A Minibinder for a DUF3846 Protein from Methylosinus

A phenylalanine set on a strand, with prolines, valines and isoleucines for company, marks the site considered here. The target is a DUF3846 domain-containing protein from Methylosinus, and the binder is a helical miniprotein of 69 residues. All the structures and outcomes described are model predictions, and none comes from experiment.

Target sequence: MPSACLTLSGYLIDPAAATIRAVELDPTHFHRTLRRLIGCDDMERVHLDDAHVAYCDSRRTTEPVTGFWTFPARGSRPPIAGRAVIVGNNGASTPGLPLRIFAATITAYRPVIIPDALALARLAELHVTEQYGAFRRQVRIDGFQLEIERHRPLTIDDDGRKLDGPF

Starting binder: SRKEEAIIEALMEFLKVFREEFPGFSNEQMIAIMVSIAYQVAKRMGLSKEEEDEVVAKLREKLRRYLKR

Computed backbone of the complex, before any changes:
Amino acid sequence: MPSACLTLSGYLIDPAAATIRAVELDPTHFHRTLRRLIGCDDMERVHLDDAHVAYCDSRRTTEPVTGFWTFPARGSRPPIAGRAVIVGNNGASTPGLPLRIFAATITAYRPVIIPDALALARLAELHVTEQYGAFRRQVRIDGFQLEIERHRPLTIDDDGRKLDGPF
Amino acid sequence: SRKEEAIIEALMEFLKVFREEFPGFSNEQMIAIMVSIAYQVAKRMGLSKEEEDEVVAKLREKLRRYLKR
């Protein structure tokens, strides 16, 4: 038999970057590959829906935990912190839906530090300043403020060979 | 110090907003996220490593009291 079943695909979510991309998973080094992609020592599987699970960091000792994400089919279950890899529901199969579907349905959240100059530029838009009434409850510290960015859809980073890094 | 007190007060205020937006997080998850933010804020404000650790230690104590087990 061909070894086609020895190469799997998964979808790697990086909520701190608000990105998702397809990744190859080597079945003979499956858990090592997942740990490297997620950046953790101990993984757990979490339920997403009837057809999908995600591997994620089971602990908070892998630094930093600067992002989290939600998936609608999980309902009121806690958001998932950190990077994760979506696979099929048996835990070792390719996801049953296209990457685009997950990019459109996952919401990433990250606490961010915004310099006051950039925050003021965002507030200077007339219509946006009324929409940014909620920003007035956000904390300001010595030239910057804290807020939670929400991102949906996630950016698909499926052509990483062309990307030069973070920008 | 003043910077340390300002950071802790600001982070406790941010936690109140955070809890309203994300009521599903466990106390442990909230503490881990807030500690991660505290290190970033402290570094951004120019605190030494010793000062960062002190801020985080004080923040953990306040978080435990506020979140109640």

Each mutant is made from, and compared with, the best design so far, called the parent. All edits are in the binder.

The first mutant changes glutamine 29 to methionine in helix 2, where the glutamine only grazes target Arg60, Pro78 and Pro79. The edit is predicted to be beneficial and is kept. Methionine packs against target Arg60 and Ala81, and binder Ala32 gains a backbone hydrogen bond to target Val65. A flexible nonpolar chain probably suits this surface better than an amide does.

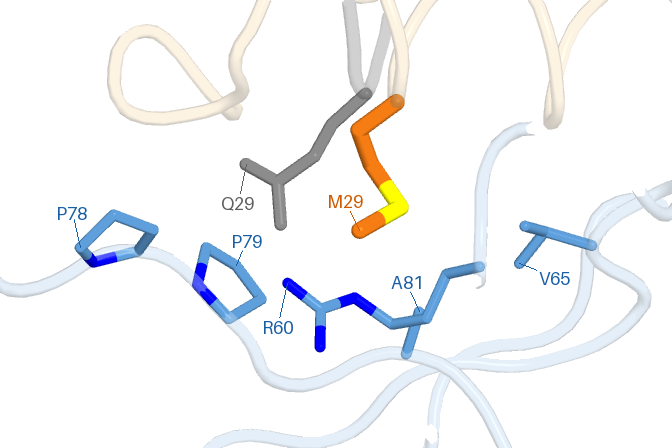
Glutamine 29 to methionine near target Arg60 and Ala81, with the old side chain gray, the new one orange and target residues blue. Dashes in these pictures mark polar contacts in a single prediction; the discussion ignores those that don't recur across predictions.

Next come phenylalanine 25 to tryptophan, in the loop after helix 1, and glutamine 40 to phenylalanine, in helix 2. Phe25 rests on target Phe68 and Pro79, while Gln40 touches target Ile113 and hydrogen-bonds to the backbone of Pro111. This mutant is a poorer predicted binder. Both new rings find contacts, but the Gln40 and Ala32 hydrogen bonds disappear, which may outweigh the added packing.

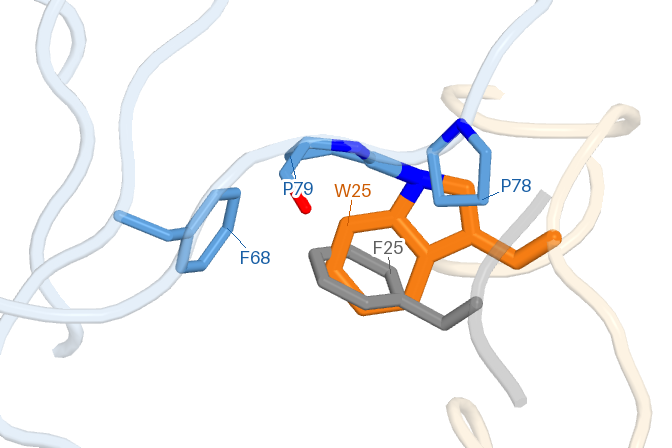
Phenylalanine 25 to tryptophan, with target Phe68, Pro78 and Pro79.

In helix 2, isoleucine 33 to leucine is paired with arginine 44 to isoleucine. The old residues lie against target Val65 and Phe68, and target Phe144, respectively. The pair is predicted to be neutral, so the parent stays. Leu33 trades target Phe68 for Pro111, and Ile44 touches Ile113 as well as Phe144, suggesting that similar nonpolar surfaces can substitute here.

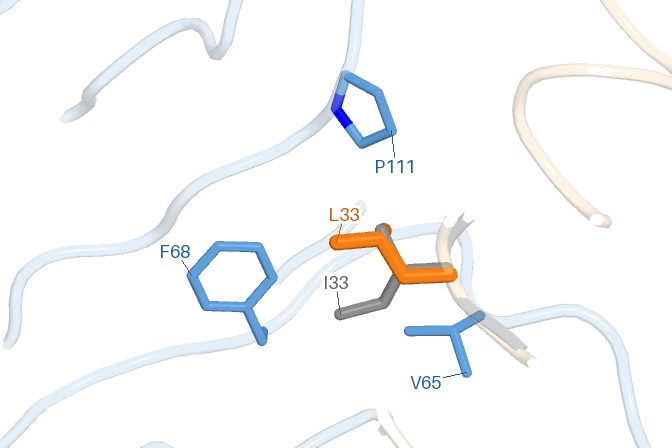
Isoleucine 33 to leucine, with target Val65, Phe68 and Pro111.

Serine 36 to threonine alters a helix 2 residue that packs on target Pro64 and Val65 and hydrogen-bonds to the Val65 backbone. The mutant is predicted to bind more tightly and becomes the parent. Threonine keeps all these interactions, although binder Ala32 loses its hold on Val65. The added methyl group may improve the fit without sacrificing the hydroxyl.

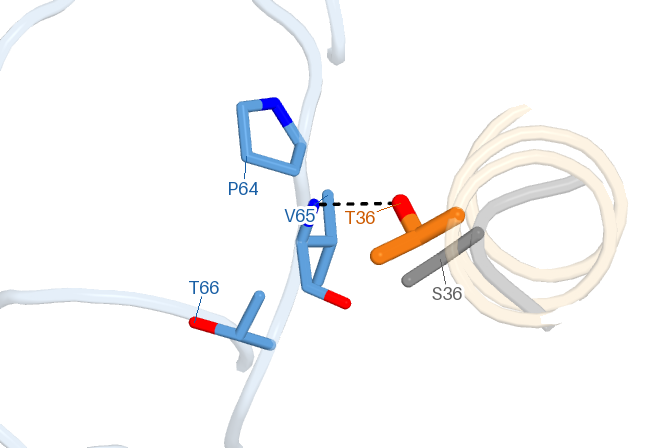
Serine 36 to threonine, with target Pro64, Val65 and Thr66.

Phenylalanine 14 to valine shortens a helix 1 side chain that sits on target Leu146 and Ile148. By the model, this mutant is far less likely to bind. It has no reliable bound arrangement, which suggests that the ring anchors the binder and valine is too small to do so.

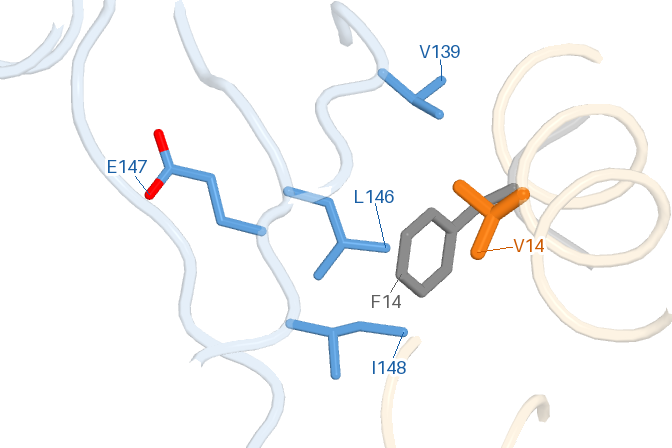
Phenylalanine 14 to valine, with target Val139, Leu146, Glu147 and Ile148.

One turn along, phenylalanine 18 to aspartate replaces a ring that contacts target Phe68 and Ile148. The edit is predicted to be strongly deleterious. Aspartate makes no lasting contact, presumably because a carboxylate is costly to bury against hydrocarbon.

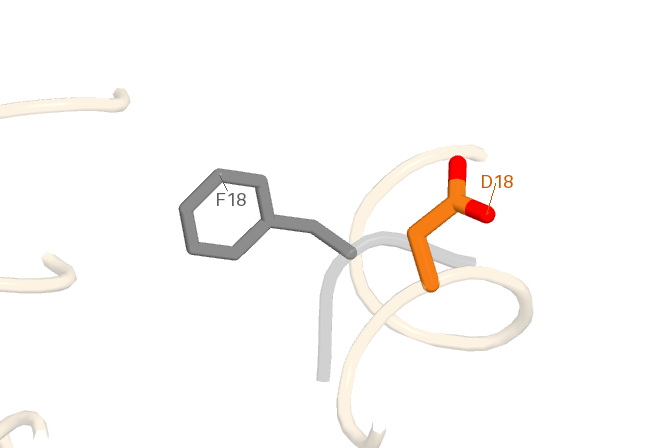
Phenylalanine 18 to aspartate, with the old binder overlaid on the new pose and no target residue near enough to draw.

Phenylalanine 22 to glycine removes a loop side chain that meets target Phe68, Pro79, Tyr109 and Ile148. Weaker binding is predicted. Glycine merely brushes target Phe135, and binder Phe18 leaves Phe68, so the ring may also help to seat its neighbor.

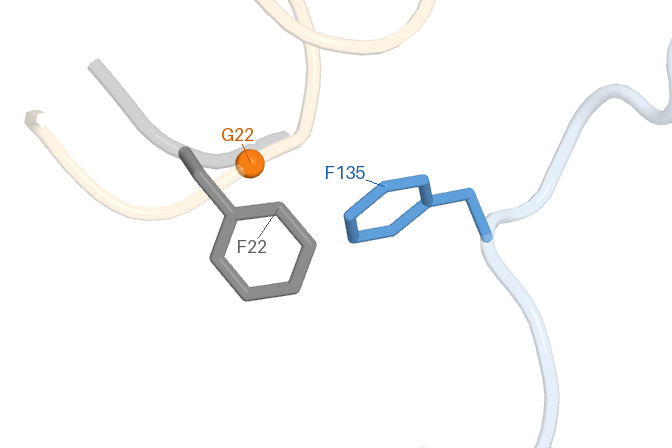
Phenylalanine 22 to glycine near target Phe135, with the old binder overlaid on the new pose.

Methionine 29 to aspartate changes a residue now packed on target Arg60, Val65 and Ala81. The result is a poorer predicted binder. Aspartate forms no persistent contact, even with the arginine, and is probably too short and polar for this patch.

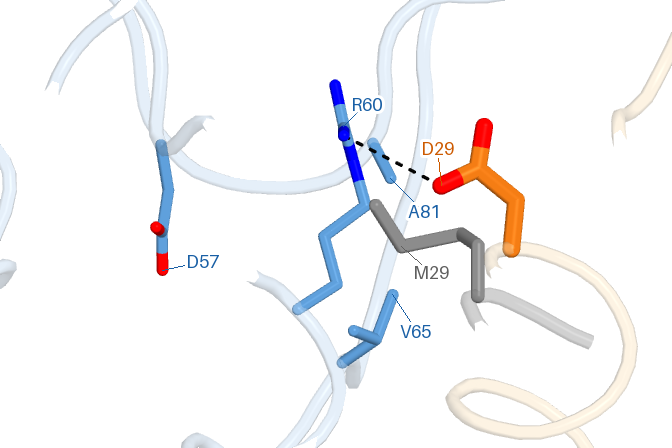
Methionine 29 to aspartate, with target Asp57, Arg60, Val65 and Ala81.

Phenylalanine 14 to glutamate comes with valine 35 to asparagine. The ring lies on target Leu146 and Ile148, and the valine, in helix 2, on target Glu63. The mutant is predicted to bind much more weakly. The binder shifts, Glu14 forms a salt bridge with target Arg136, and Asn35 has no stable partner. Losing the ring is the likely main cause, given the earlier valine result at position 14.

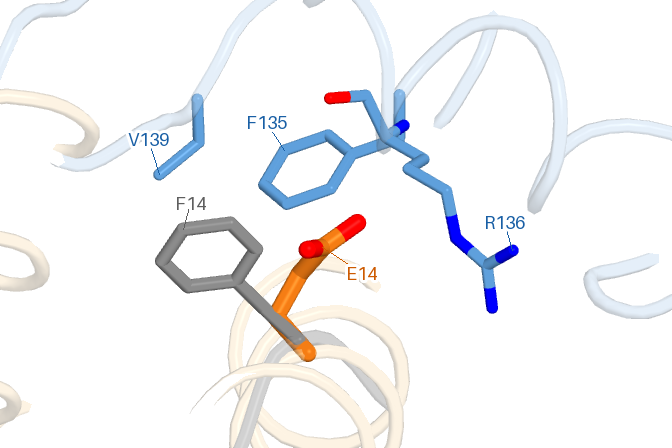
Phenylalanine 14 to glutamate near target Phe135, Arg136 and Val139, with the old binder overlaid on the new pose.

Phenylalanine 22 to tyrosine adds a hydroxyl to the ring that meets target Phe68, Pro79, Tyr109 and Ile148. The edit is predicted to be deleterious. Of those partners tyrosine keeps only Tyr109, and it picks up target Phe135. The original niche may have no room for a polar tip.

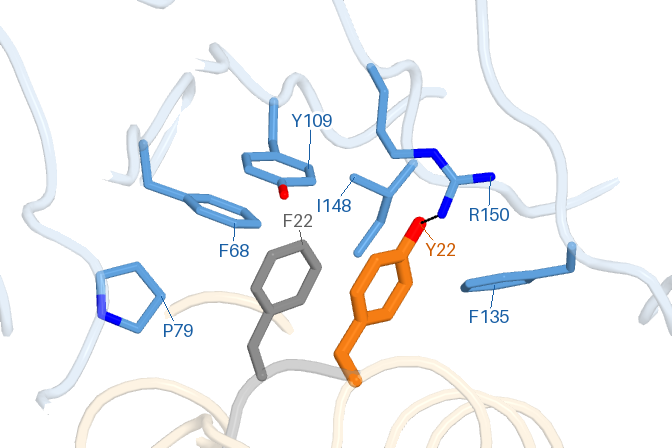
Phenylalanine 22 to tyrosine, with target Phe68, Pro79, Tyr109, Phe135, Ile148 and Arg150.

Valine 17 to isoleucine, in helix 1, is combined with glycine 24 to asparagine, in the loop. In the parent, the valine has no consistent target contact and the glycine just skims target Pro78. This mutant is a better predicted binder, and both edits are carried forward. Ile17 reaches target Arg137, while Asn24 packs on target Ser76 and hydrogen-bonds to its backbone. Either new contact could account for the gain.

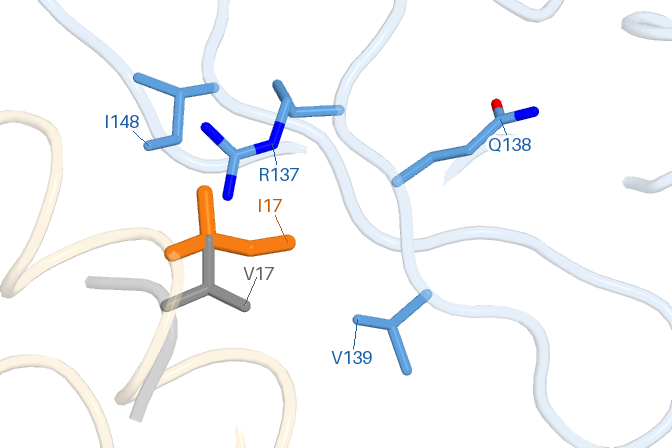
Valine 17 to isoleucine, with target Arg137, Gln138, Val139 and Ile148.

Isoleucine 33 to glutamine puts an amide where hydrocarbon meets target Val65 and Phe68. Binding is less likely, by the model. Glutamine makes only glancing contact with target Phe68 and Pro111. Since leucine appears tolerated, the position seems to need nonpolar character more than an exact shape.

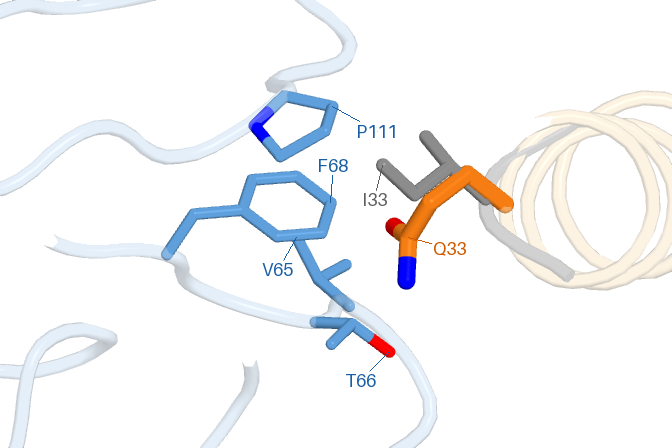
Isoleucine 33 to glutamine, with target Val65, Thr66, Phe68 and Pro111.

Isoleucine 7 to valine trims a residue early in helix 1 that touches target Ile141. Predicted binding is about unchanged, and the parent is retained. Valine no longer holds the contact, which therefore seems to contribute little.

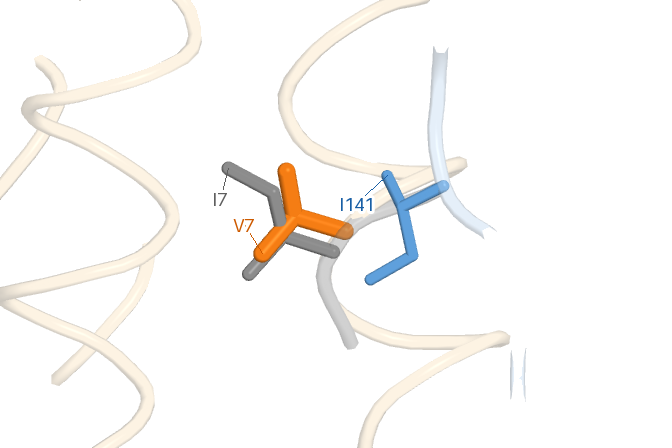
Isoleucine 7 to valine, with target Ile141.

Glutamate 21 to phenylalanine is tried with methionine 29 to phenylalanine. The glutamate, in helix 1, forms a salt bridge with target Arg150, and the methionine contacts target Thr61, Val65 and Ala81. The mutant is a far poorer predicted binder. Phe21 lies on target Ala134 and Phe135 instead, while Phe29 keeps Val65 and Ala81. The lost charge pair, the rigid ring at position 29, or both may be responsible.

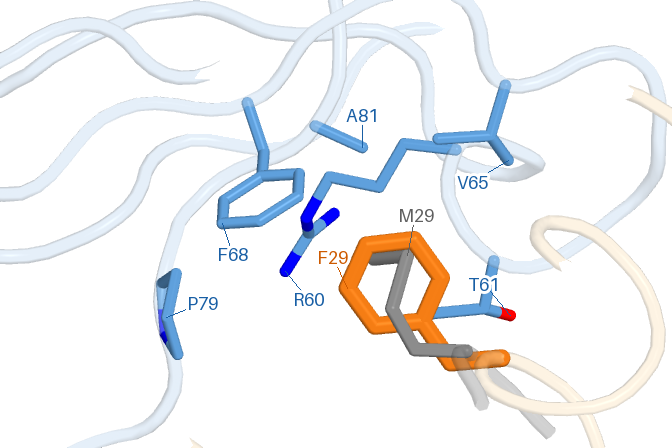
Methionine 29 to phenylalanine, with target Arg60, Thr61, Val65, Phe68, Pro79 and Ala81.

Phenylalanine 25 to methionine accompanies glutamate 28 to lysine. The ring rests on target Phe68 and Pro79, and the glutamate, in helix 2, hardly reaches target Thr61. Together the edits are predicted to be highly beneficial, giving a new parent. Met25 keeps the ring's partners and Lys28 packs on Thr61. Binder Met29 moves from target Val65 to Phe68, and binder Phe14 and Ile33 both gain target Pro111. The interface may be settling more closely, though neither edit can be credited alone.

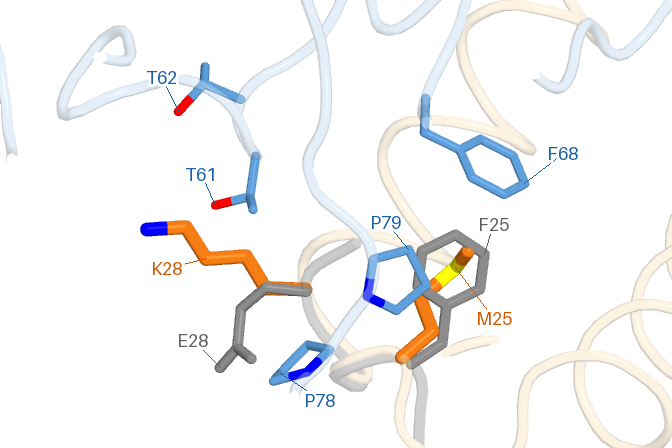
Phenylalanine 25 to methionine and glutamate 28 to lysine, with target Thr61, Thr62, Phe68, Pro78 and Pro79.

Glutamate 20 to methionine changes a helix 1 residue that forms a salt bridge with target Arg137. The edit is predicted to be neutral and is not kept. Methionine scarcely meets the arginine, so the bridge appears dispensable, perhaps because water competes for both charges.

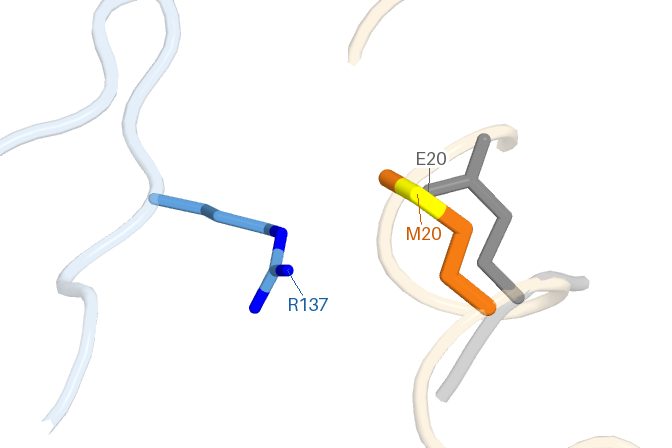
Glutamate 20 to methionine, with target Arg137.

Phenylalanine 18 to valine is paired with arginine 44 to lysine. The ring now contacts target Phe68, Pro111 and Ile148, and the arginine lies along target Ile113 and Phe144. Predicted binding hardly changes, and the parent stands. Val18 only brushes Ile148, Lys44 keeps Phe144, and binder Ile37 gains target Val112 and Ile113. The earlier penalty for aspartate 18 may thus owe more to charge than to lost bulk.

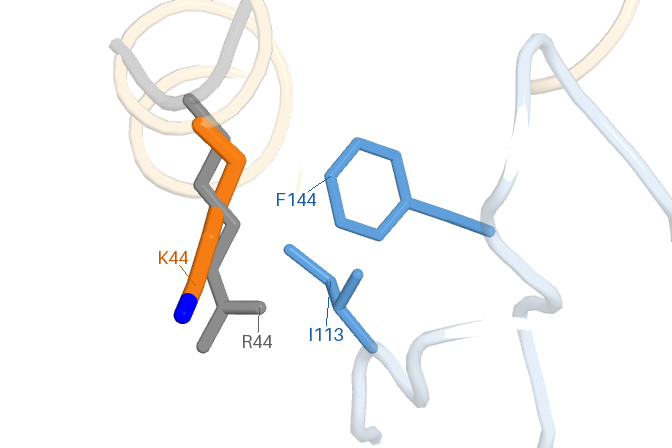
Arginine 44 to lysine, with target Ile113 and Phe144.

Phenylalanine 14 to valine returns, with threonine 36 to valine. In this parent the ring spans target Pro111, Val139, Leu146, Glu147 and Ile148, and the threonine hydrogen-bonds to the backbone of target Val65. The mutant is predicted to bind far more weakly. Val14 retains only Val139 and Leu146, while Val36 still packs on target Pro64 and Val65 but cannot form the hydrogen bond. The earlier result for valine 14 alone suggests that it could explain the drop.

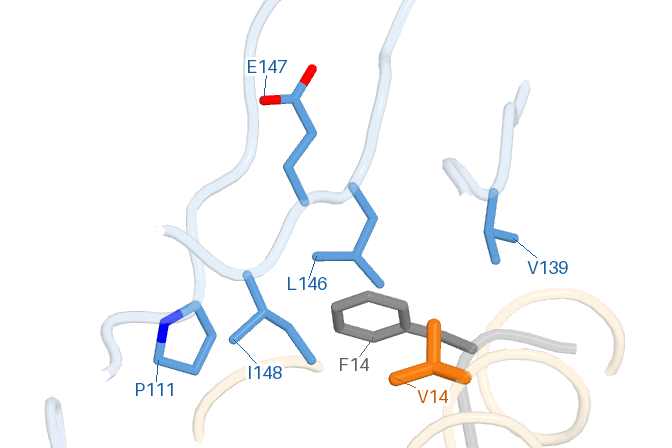
Phenylalanine 14 to valine, with target Pro111, Val139, Leu146, Glu147 and Ile148.

The best design therefore carries Ile17, Asn24, Met25, Lys28, Met29 and Thr36. It is a far better predicted binder than the start, with a confidently modelled interface.

Final binder: SRKEEAIIEALMEFLKIFREEFPNMSNKMMIAIMVTIAYQVAKRMGLSKEEEDEVVAKLREKLRRYLKR

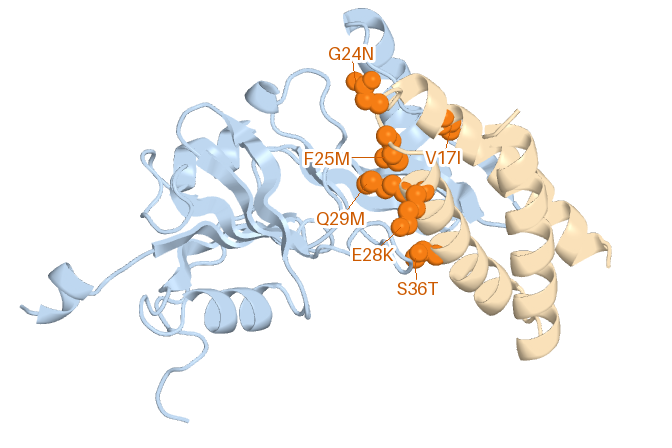
The final complex, with the target pale blue, the binder pale orange and side chains that differ from the start shown as orange spheres.

The predictions favor a binder that covers the target's nonpolar strands. Phenylalanine at binder position 14, over target Leu146 and Ile148, is the clearest anchor. Around target Phe68, they favor phenylalanine at 22, methionine at 29 and uncharged, nonpolar side chains at 18 and 33. Threonine at 36 supplies both packing and a hydrogen bond at target Val65. Met25 with Lys28, and Ile17 with Asn24, are supported as pairs, and Glu21 is prudently kept opposite target Arg150, although it is never tested alone. Binder positions 7, 20 and 44 appear forgiving. The changes to avoid are a small or charged residue at 14, aspartate at 18 or 29, glutamine at 33, and glycine or tyrosine at 22.